The target is a hydrocarbon binding protein from Alkalibacterium, possibly a single domain of it, and the starting design is an 82-residue minibinder. All structures and binding outcomes here are predicted from modeled complexes, not measured.

Target: MTSNTNQHPPFQGIILLRDSLLPDLLKEDQSDILYWAGKELARSFTFSSLDDIISILKTASFGTLTLLEQKKSSYLFQLHGEVVHSRLSEHPDADFALETGFLAQAIQAYTETYTEGSFNVVRKKKVVEIILQADRKESVD

Starting design: SSEEEEEKEEELEEIFDDAKEIFIELVDEFKEELKEIEESSSDDEDEGEEEEKRQKAKNNFRKKFTKALVKFPKKVIEVNEN

The predicted pose of the binder on its target:
Amino acid sequence: MTSNTNQHPPFQGIILLRDSLLPDLLKEDQSDILYWAGKELARSFTFSSLDDIISILKTASFGTLTLLEQKKSSYLFQLHGEVVHSRLSEHPDADFALETGFLAQAIQAYTETYTEGSFNVVRKKKVVEIILQADRKESVD
Amino acid sequence: SSEEEEEKEEELEEIFDDAKEIFIELVDEFKEELKEIEESSSDDEDEGEEEEKRQKAKNNFRKKFTKALVKFPKKVIEVNEN
């Protein structure tokens, strides 16, 4: 008697796509491609508040976003939640450039301030820190 | 409800399975284009031209891949909002 009782982790489809297939297909180009694609995705939405951005990330199954710190020219966010935890549990090297590009573009559109971002995986907590750097606004006559 | 959440998880998995098929096809098409560029530019005098063709192919692939990629988060959003 053979048994097909292997329990699949939650989010198996996204983990296979994001953390197995895309890295294998795209290799060293993955982060740049995903970052740009995240920006493109964000351009298809209108953001009136930070809550709108947080809601879309959650609804898109990217994760739960929390603002940790805001300094004069930077934002520190934490991306966390069940999908992030599951991805990092199976793939500690999971790439979050897609989410980072989305957030950078969303914040840029919301604040009207040129914004770029990077991410850092916090392995012990299985969360992602996303750091956004915004240009200062200057008056141009 | 828990039944509604299970149905959504199945829909999401189907969306990601469909995405995998599309991305594999796009990458295979890109690899094929690169192979044709290599075969049509077989001597060293064309190194600059061959590299330009590679960059154009890579940019075109990136555009196609991005266009396909952004569809799937939108589908995920639709499932979760309904």

Two binder helices lie against a largely helical, hydrophobic surface. The first covers the target's Gly13 to Leu25, while the second runs from its Leu22 and Leu26, past Ala37 and Leu41, to the Thr59–Phe62 stretch. Each variant is built on and compared with the parent sequence, the best design so far.

## Variant 1: I24T + V70T

Binder Ile24 rests on target Leu21, and Val70 on target Glu40 and Leu41. Predicted engagement of the target wanes, so the parent stays. Thr70 keeps both neighbors, but Thr24 only grazes Leu21 and Leu25, and binder Thr66 loses target Trp36. Polar hydroxyls may suit these leucines less well, though neither swap is tested alone.

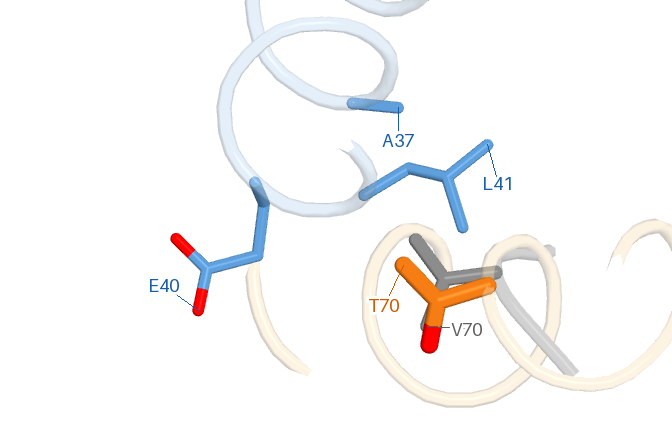
V70T beside target Ala37, Glu40 and Leu41, with the old side chain gray, the new one orange and target residues blue. These views use one predicted model apiece and draw its polar contacts as dashes; the text follows the consensus of the predictions, so the two can differ.

## Variant 2: E13H + I24R + F65K + E81M

Binder Glu13 has no steady partner, Ile24 touches target Leu21, Phe65 sits among target Leu22, Leu26 and Ile33, and Glu81 meets target Thr59. The variant is predicted to bind far more loosely than the parent and is dropped. No reliable pose emerges. Lysine's charge in a hydrophobic cluster is one plausible cause.

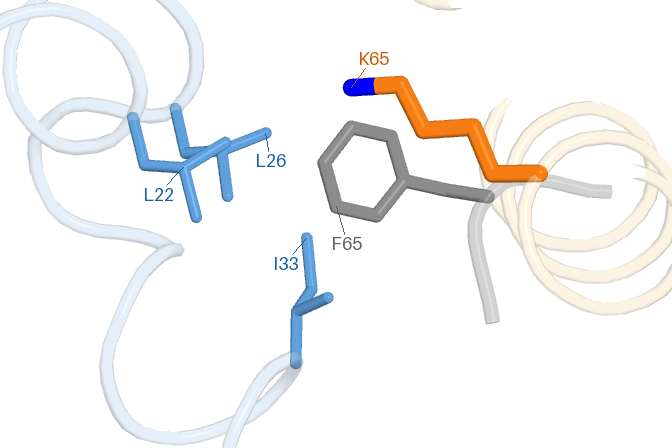
F65K laid onto the parent's pose, with target Leu22, Leu26 and Ile33.

## Variant 3: V70I + V76Q

Binder Val70 contacts target Glu40 and Leu41, and Val76 contacts target Ala60. We'd expect binding on par with the parent's, and the parent is kept. Ile70 trades Glu40 for Ala37, and Gln76 adds target Ser61. Binder Ile24 loses Leu21 and Phe65 loses Ile33, so gains and losses may cancel.

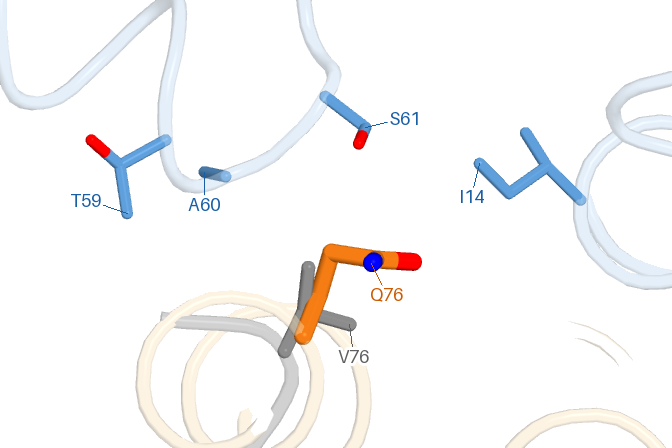
V76Q with target Ile14, Thr59, Ala60 and Ser61.

## Variant 4: I24Y + R62F

Binder Ile24 leans on target Leu21, and Arg62 on target Trp36. Modeled engagement weakens, and the swaps are set aside. Tyr24 keeps Leu21. Phe62 keeps Trp36 and reaches target Ile33, which binder Phe65 loses, so the new ring may displace an existing contact.

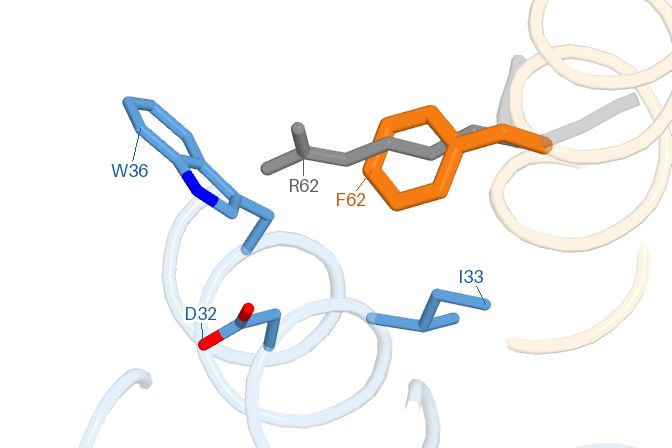
R62F with target Asp32, Ile33 and Trp36.

## Variant 5: F61Q + I77V

Binder Phe61 covers target Leu26, while Ile77 touches target Phe45, Thr59 and Ala60. Binding is predicted to be far looser, leaving the parent in place. Gln61 finds no steady partner, and the shorter Val77 misses Phe45. Reduced hydrophobic cover at two separate spots probably explains the drop.

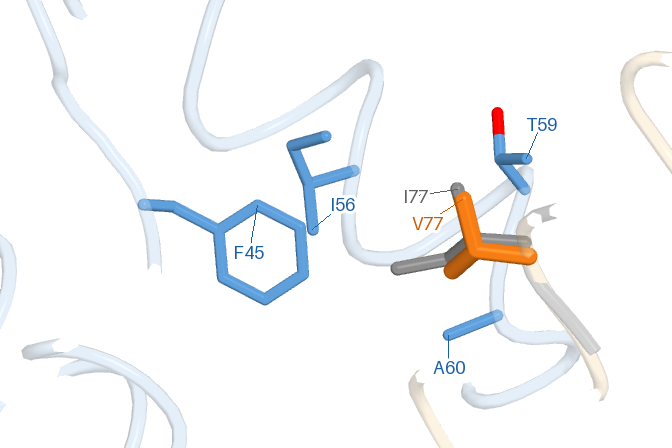
I77V with target Phe45, Ile56, Thr59 and Ala60.

## Variant 6: F65D + N80S

Binder Phe65 nestles against target Leu22, Leu26 and Ile33, and Asn80 hydrogen-bonds to target Ser61 and the Thr59 backbone. We'd expect much weaker binding, so neither swap is kept. The model cannot place the binder with confidence. Aspartate would be costly to bury, and serine may be too short for asparagine's bonds.

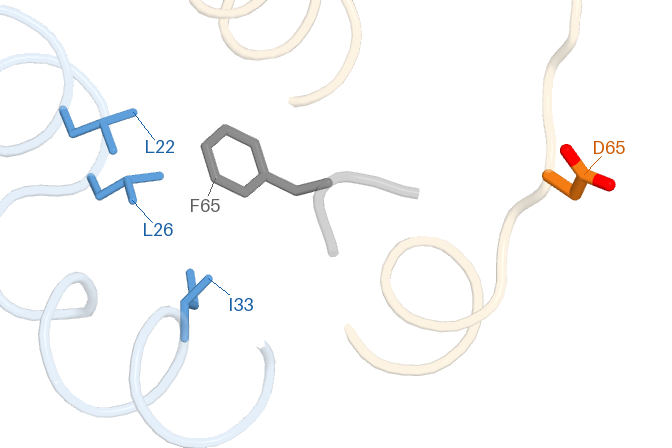
F65D laid onto the parent's pose, with target Leu22, Leu26 and Ile33.

## Variant 7: L12R + F16M + F65R + L69I

Binder Leu12 has no steady contact. Phe16 lies on target Gly13, Ile14 and Leu17, Phe65 in the target's Leu22 cluster, and Leu69 on target Ala37 and Leu98. Predicted engagement falls sharply, and the parent stands. The pose is uncertain, but another charge at position 65 is a likely contributor.

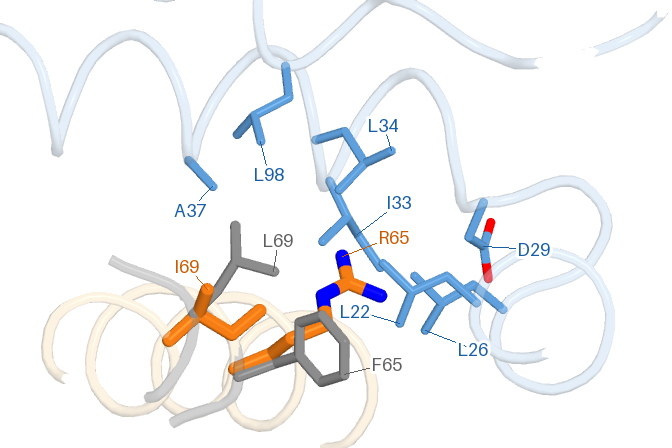
F65R + L69I laid onto the parent's pose, with target Leu22, Leu26, Ile33, Ala37 and Leu98 among the neighbors.

## Variant 8: F61W + V76E

Binder Phe61 meets target Leu26, and Val76 meets target Ala60. The prediction is for far looser binding, and the variant is discarded. With no dependable pose, the cause is open: tryptophan may be too bulky, or glutamate's charge unwelcome where neutral glutamine seemed tolerated.

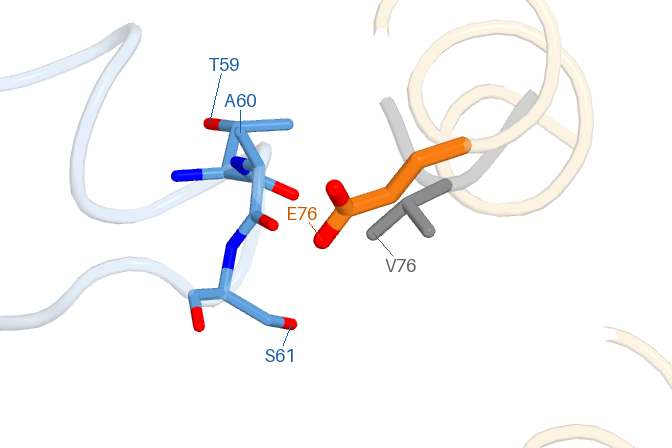
V76E laid onto the parent's pose, with target Thr59, Ala60 and Ser61.

## Variant 9: L12E + F65E + V70I + I77V

Binder Leu12 lacks a steady partner, Phe65 occupies the target's Leu22 cluster, Val70 touches target Glu40 and Leu41, and Ile77 spans target Phe45, Thr59 and Ala60. We'd expect far weaker binding, and the parent remains. No trustworthy pose forms. Glutamate at 65 fits the pattern of poorly tolerated charges, though the other swaps could contribute.

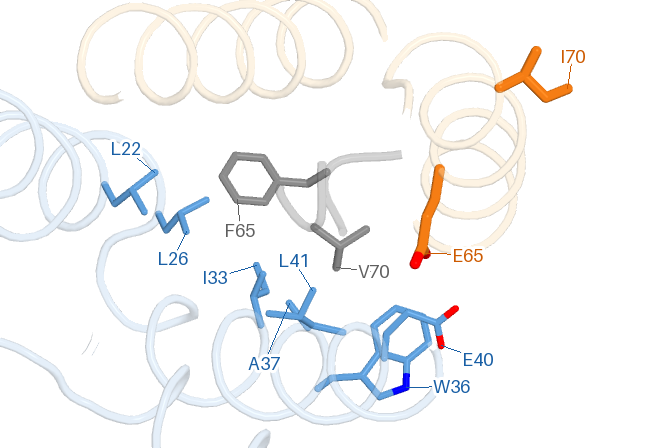
F65E + V70I laid onto the parent's pose, with target residues including Leu22, Leu26, Ile33, Glu40 and Leu41.

## Variant 10: E13R + I24V

Binder Glu13 holds no steady contact, and Ile24 touches target Leu21. Predicted engagement is about unchanged, so the parent stays. Arg13 also finds no partner, Val24 shifts to target Leu25, and binder Leu12 picks up target Pro10. Exchanging one leucine contact for another plausibly costs little.

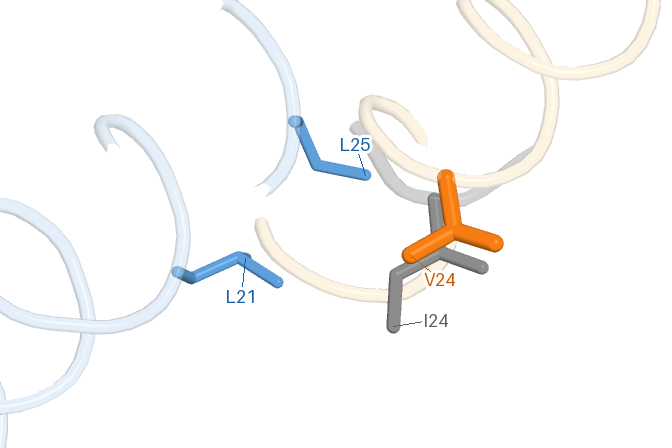
I24V with target Leu21 and Leu25.

## Variant 11: K63R + F65Y + L69R + E81Q

Binder Lys63 has no steady partner. Phe65 contacts the target's Leu22 cluster, Leu69 target Ala37 and Leu98, and Glu81 target Thr59. Binding is predicted to be much looser, and nothing carries forward. The binder's placement is unreliable. Both tyrosine's hydroxyl and the charge of Arg69 would face nonpolar surface, so either could be responsible.

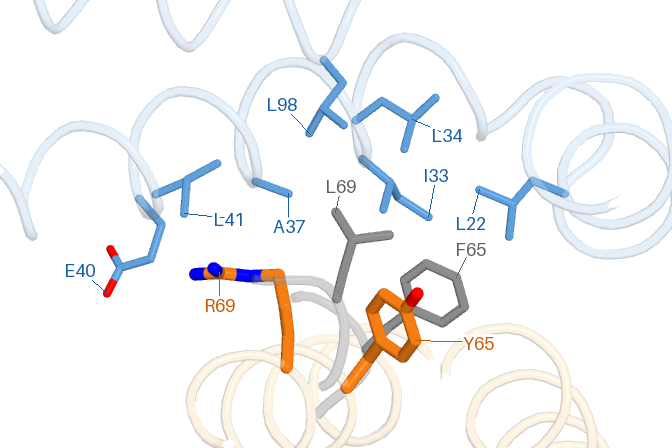
L69R + F65Y laid onto the parent's pose, with target residues including Leu22, Ile33, Ala37 and Leu98.

## Variant 12: F16Y + V70I

Binder Phe16 rests on target Gly13, Ile14 and Leu17, and Val70 on target Glu40 and Leu41. We'd expect far stronger binding, and this becomes the parent sequence. Tyr16 keeps Gly13 and Ile14, while Ile70 touches Ala37 and Leu41. Binder Ala19 gains target Leu17 and Phe72 gains target Ile14, suggesting closer seating. V70I brought no net gain alongside V76Q, which points toward Tyr16 or the pairing without isolating either.

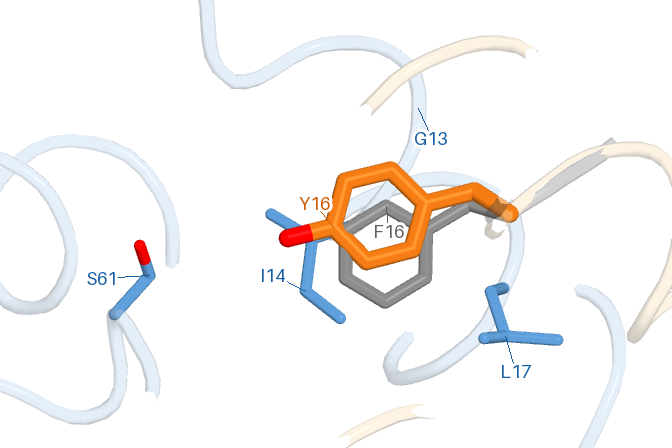
F16Y with target Gly13, Ile14, Leu17 and Ser61.

## Variant 13: E13I + K20L + F72M + E81F

Binder Glu13 grazes target Gln12 and Gly13, and Glu81 grazes target Thr59. Lys20 lies along target Leu16, Leu17 and Leu21, and Phe72 on target Ile14 and Leu17. Modeled engagement drops steeply, so the parent is retained. Ile13 has no steady partner, Phe81 still only brushes Thr59, Leu20 loses Leu16, and Met72 loses Ile14. Binder Ala19 also loses Leu17, and Leu69 loses target Leu34 and Ala37. The added hydrophobic residues apparently yield poorer packing.

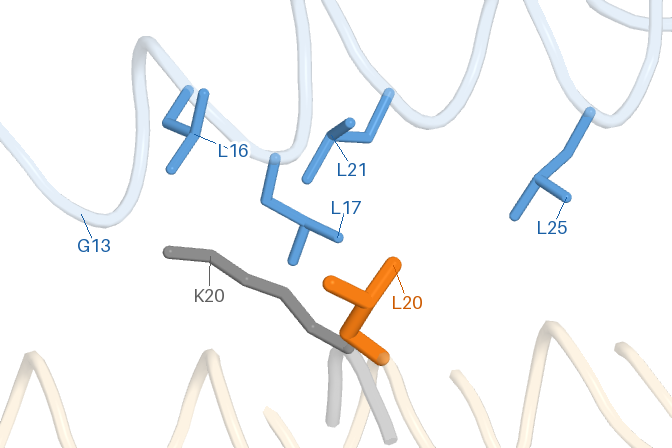
K20L with target Gly13, Leu16, Leu17, Leu21 and Leu25.

## Variant 14: K20A + I24T + L69V + P73V

Binder Lys20 contacts target Leu16, Leu17 and Leu21, and Ile24 shares Leu21. Leu69 touches target Leu34, Ala37 and Leu98, and Pro73 target Leu41 and Phe62. Binding is predicted to be tighter, and all four swaps enter the parent sequence.

Ala20 and Thr24 only skim the target, Val69 loses Leu34, and Val73 keeps proline's partners. Binder Lys74 moves from target Leu41 to Phe45, while Ala19 loses Leu17 and Ile70 loses Ala37. These contacts don't explain the gain. Replacing proline restores a backbone NH and may steady the helix, but that is an inference.

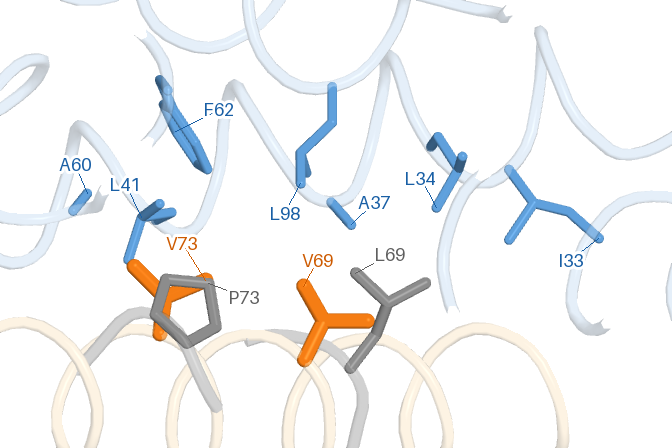
L69V + P73V with target residues including Leu34, Ala37, Leu41, Phe62 and Leu98.

## Variant 15: V27A + F61M

Binder Val27 touches target Leu25, and Phe61 target Leu26. We'd expect weaker binding, and the parent is unchanged. Ala27 still meets Leu25, but Met61 leaves Leu26 for target Ile33. Thinner cover over the two leucines is a likely reason.

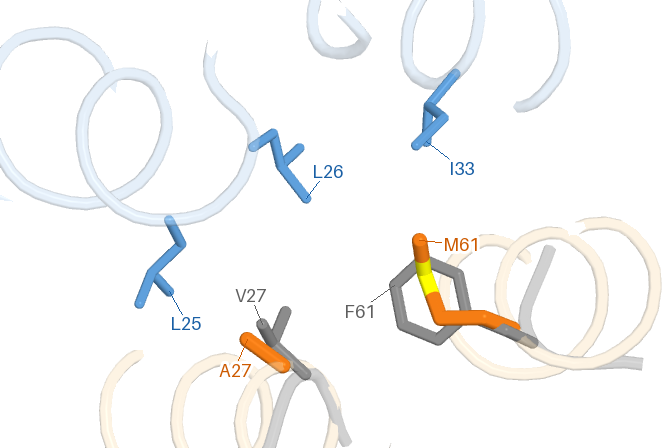
F61M + V27A with target Leu25, Leu26 and Ile33.

## Variant 16: Y16R + F61Y + V69I + E81D

Binder Tyr16 sits on target Gly13 and Ile14, Phe61 on target Leu26, Val69 on target Ala37 and Leu98, and Glu81 on target Thr59. Predicted engagement declines, and the swaps are not kept. Ile69 holds both partners, but Arg16 loses Ile14, Tyr61 only brushes Leu26 and Ile33, and Asp81 hardly reaches Thr59. Binder Lys74 returns from Phe45 to Leu41, and Lys58 gains a salt bridge to target Asp29, which seemingly cannot offset the lost packing.

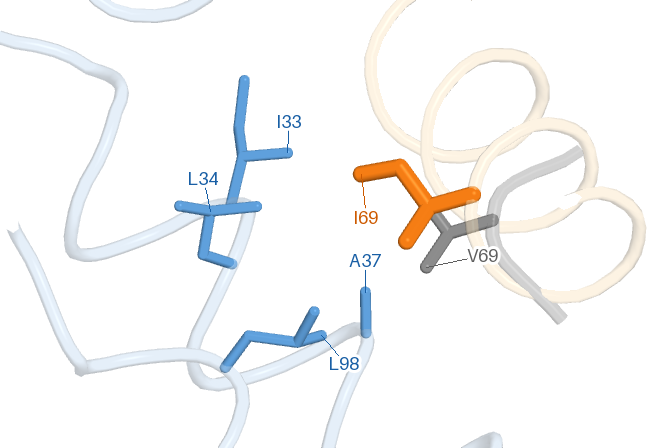
V69I with target Ile33, Leu34, Ala37 and Leu98.

## The resulting design

Variant 14 is the best overall, carrying F16Y + K20A + I24T + L69V + V70I + P73V. Its modeled interface is confident, and it is predicted to bind far more strongly than the starting design.

Final design: SSEEEEEKEEELEEIYDDAAEIFTELVDEFKEELKEIEESSSDDEDEGEEEEKRQKAKNNFRKKFTKAVIKFVKKVIEVNEN

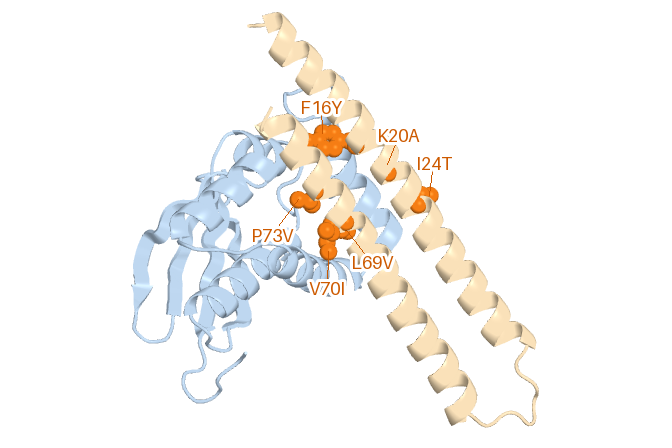
The whole final complex, target pale blue and binder pale orange, with side chains that differ from the start as orange spheres.

## What the target wants

The predictions favor a continuous hydrophobic face. On the binder, that means phenylalanine at 65 against target Leu22, Leu26 and Ile33, and at 61 over Leu26. Every variant replacing either fared worse, though always with other swaps present. Binder Tyr16, Phe23 and Phe72 supply aromatic cover for the target's Gly13–Leu22 stretch, and Val27 meets its Leu25.

Branched aliphatic residues suit the rest of the second helix: Val69 on target Ala37 and Leu98, Ile70 and Val73 on target Leu41, and Ile77 reaching target Phe45. Polar residues finish the interface, with binder Asn80 hydrogen-bonding to target Thr59 and Ser61, and Lys74 to target Ser44. Binder positions 20 and 24 can be small.

The predictions disfavor charge at binder position 65 and, less certainly, at 16, 69 and 76. Extra hydrophobic bulk or an added salt bridge appears to be no substitute for the existing packing.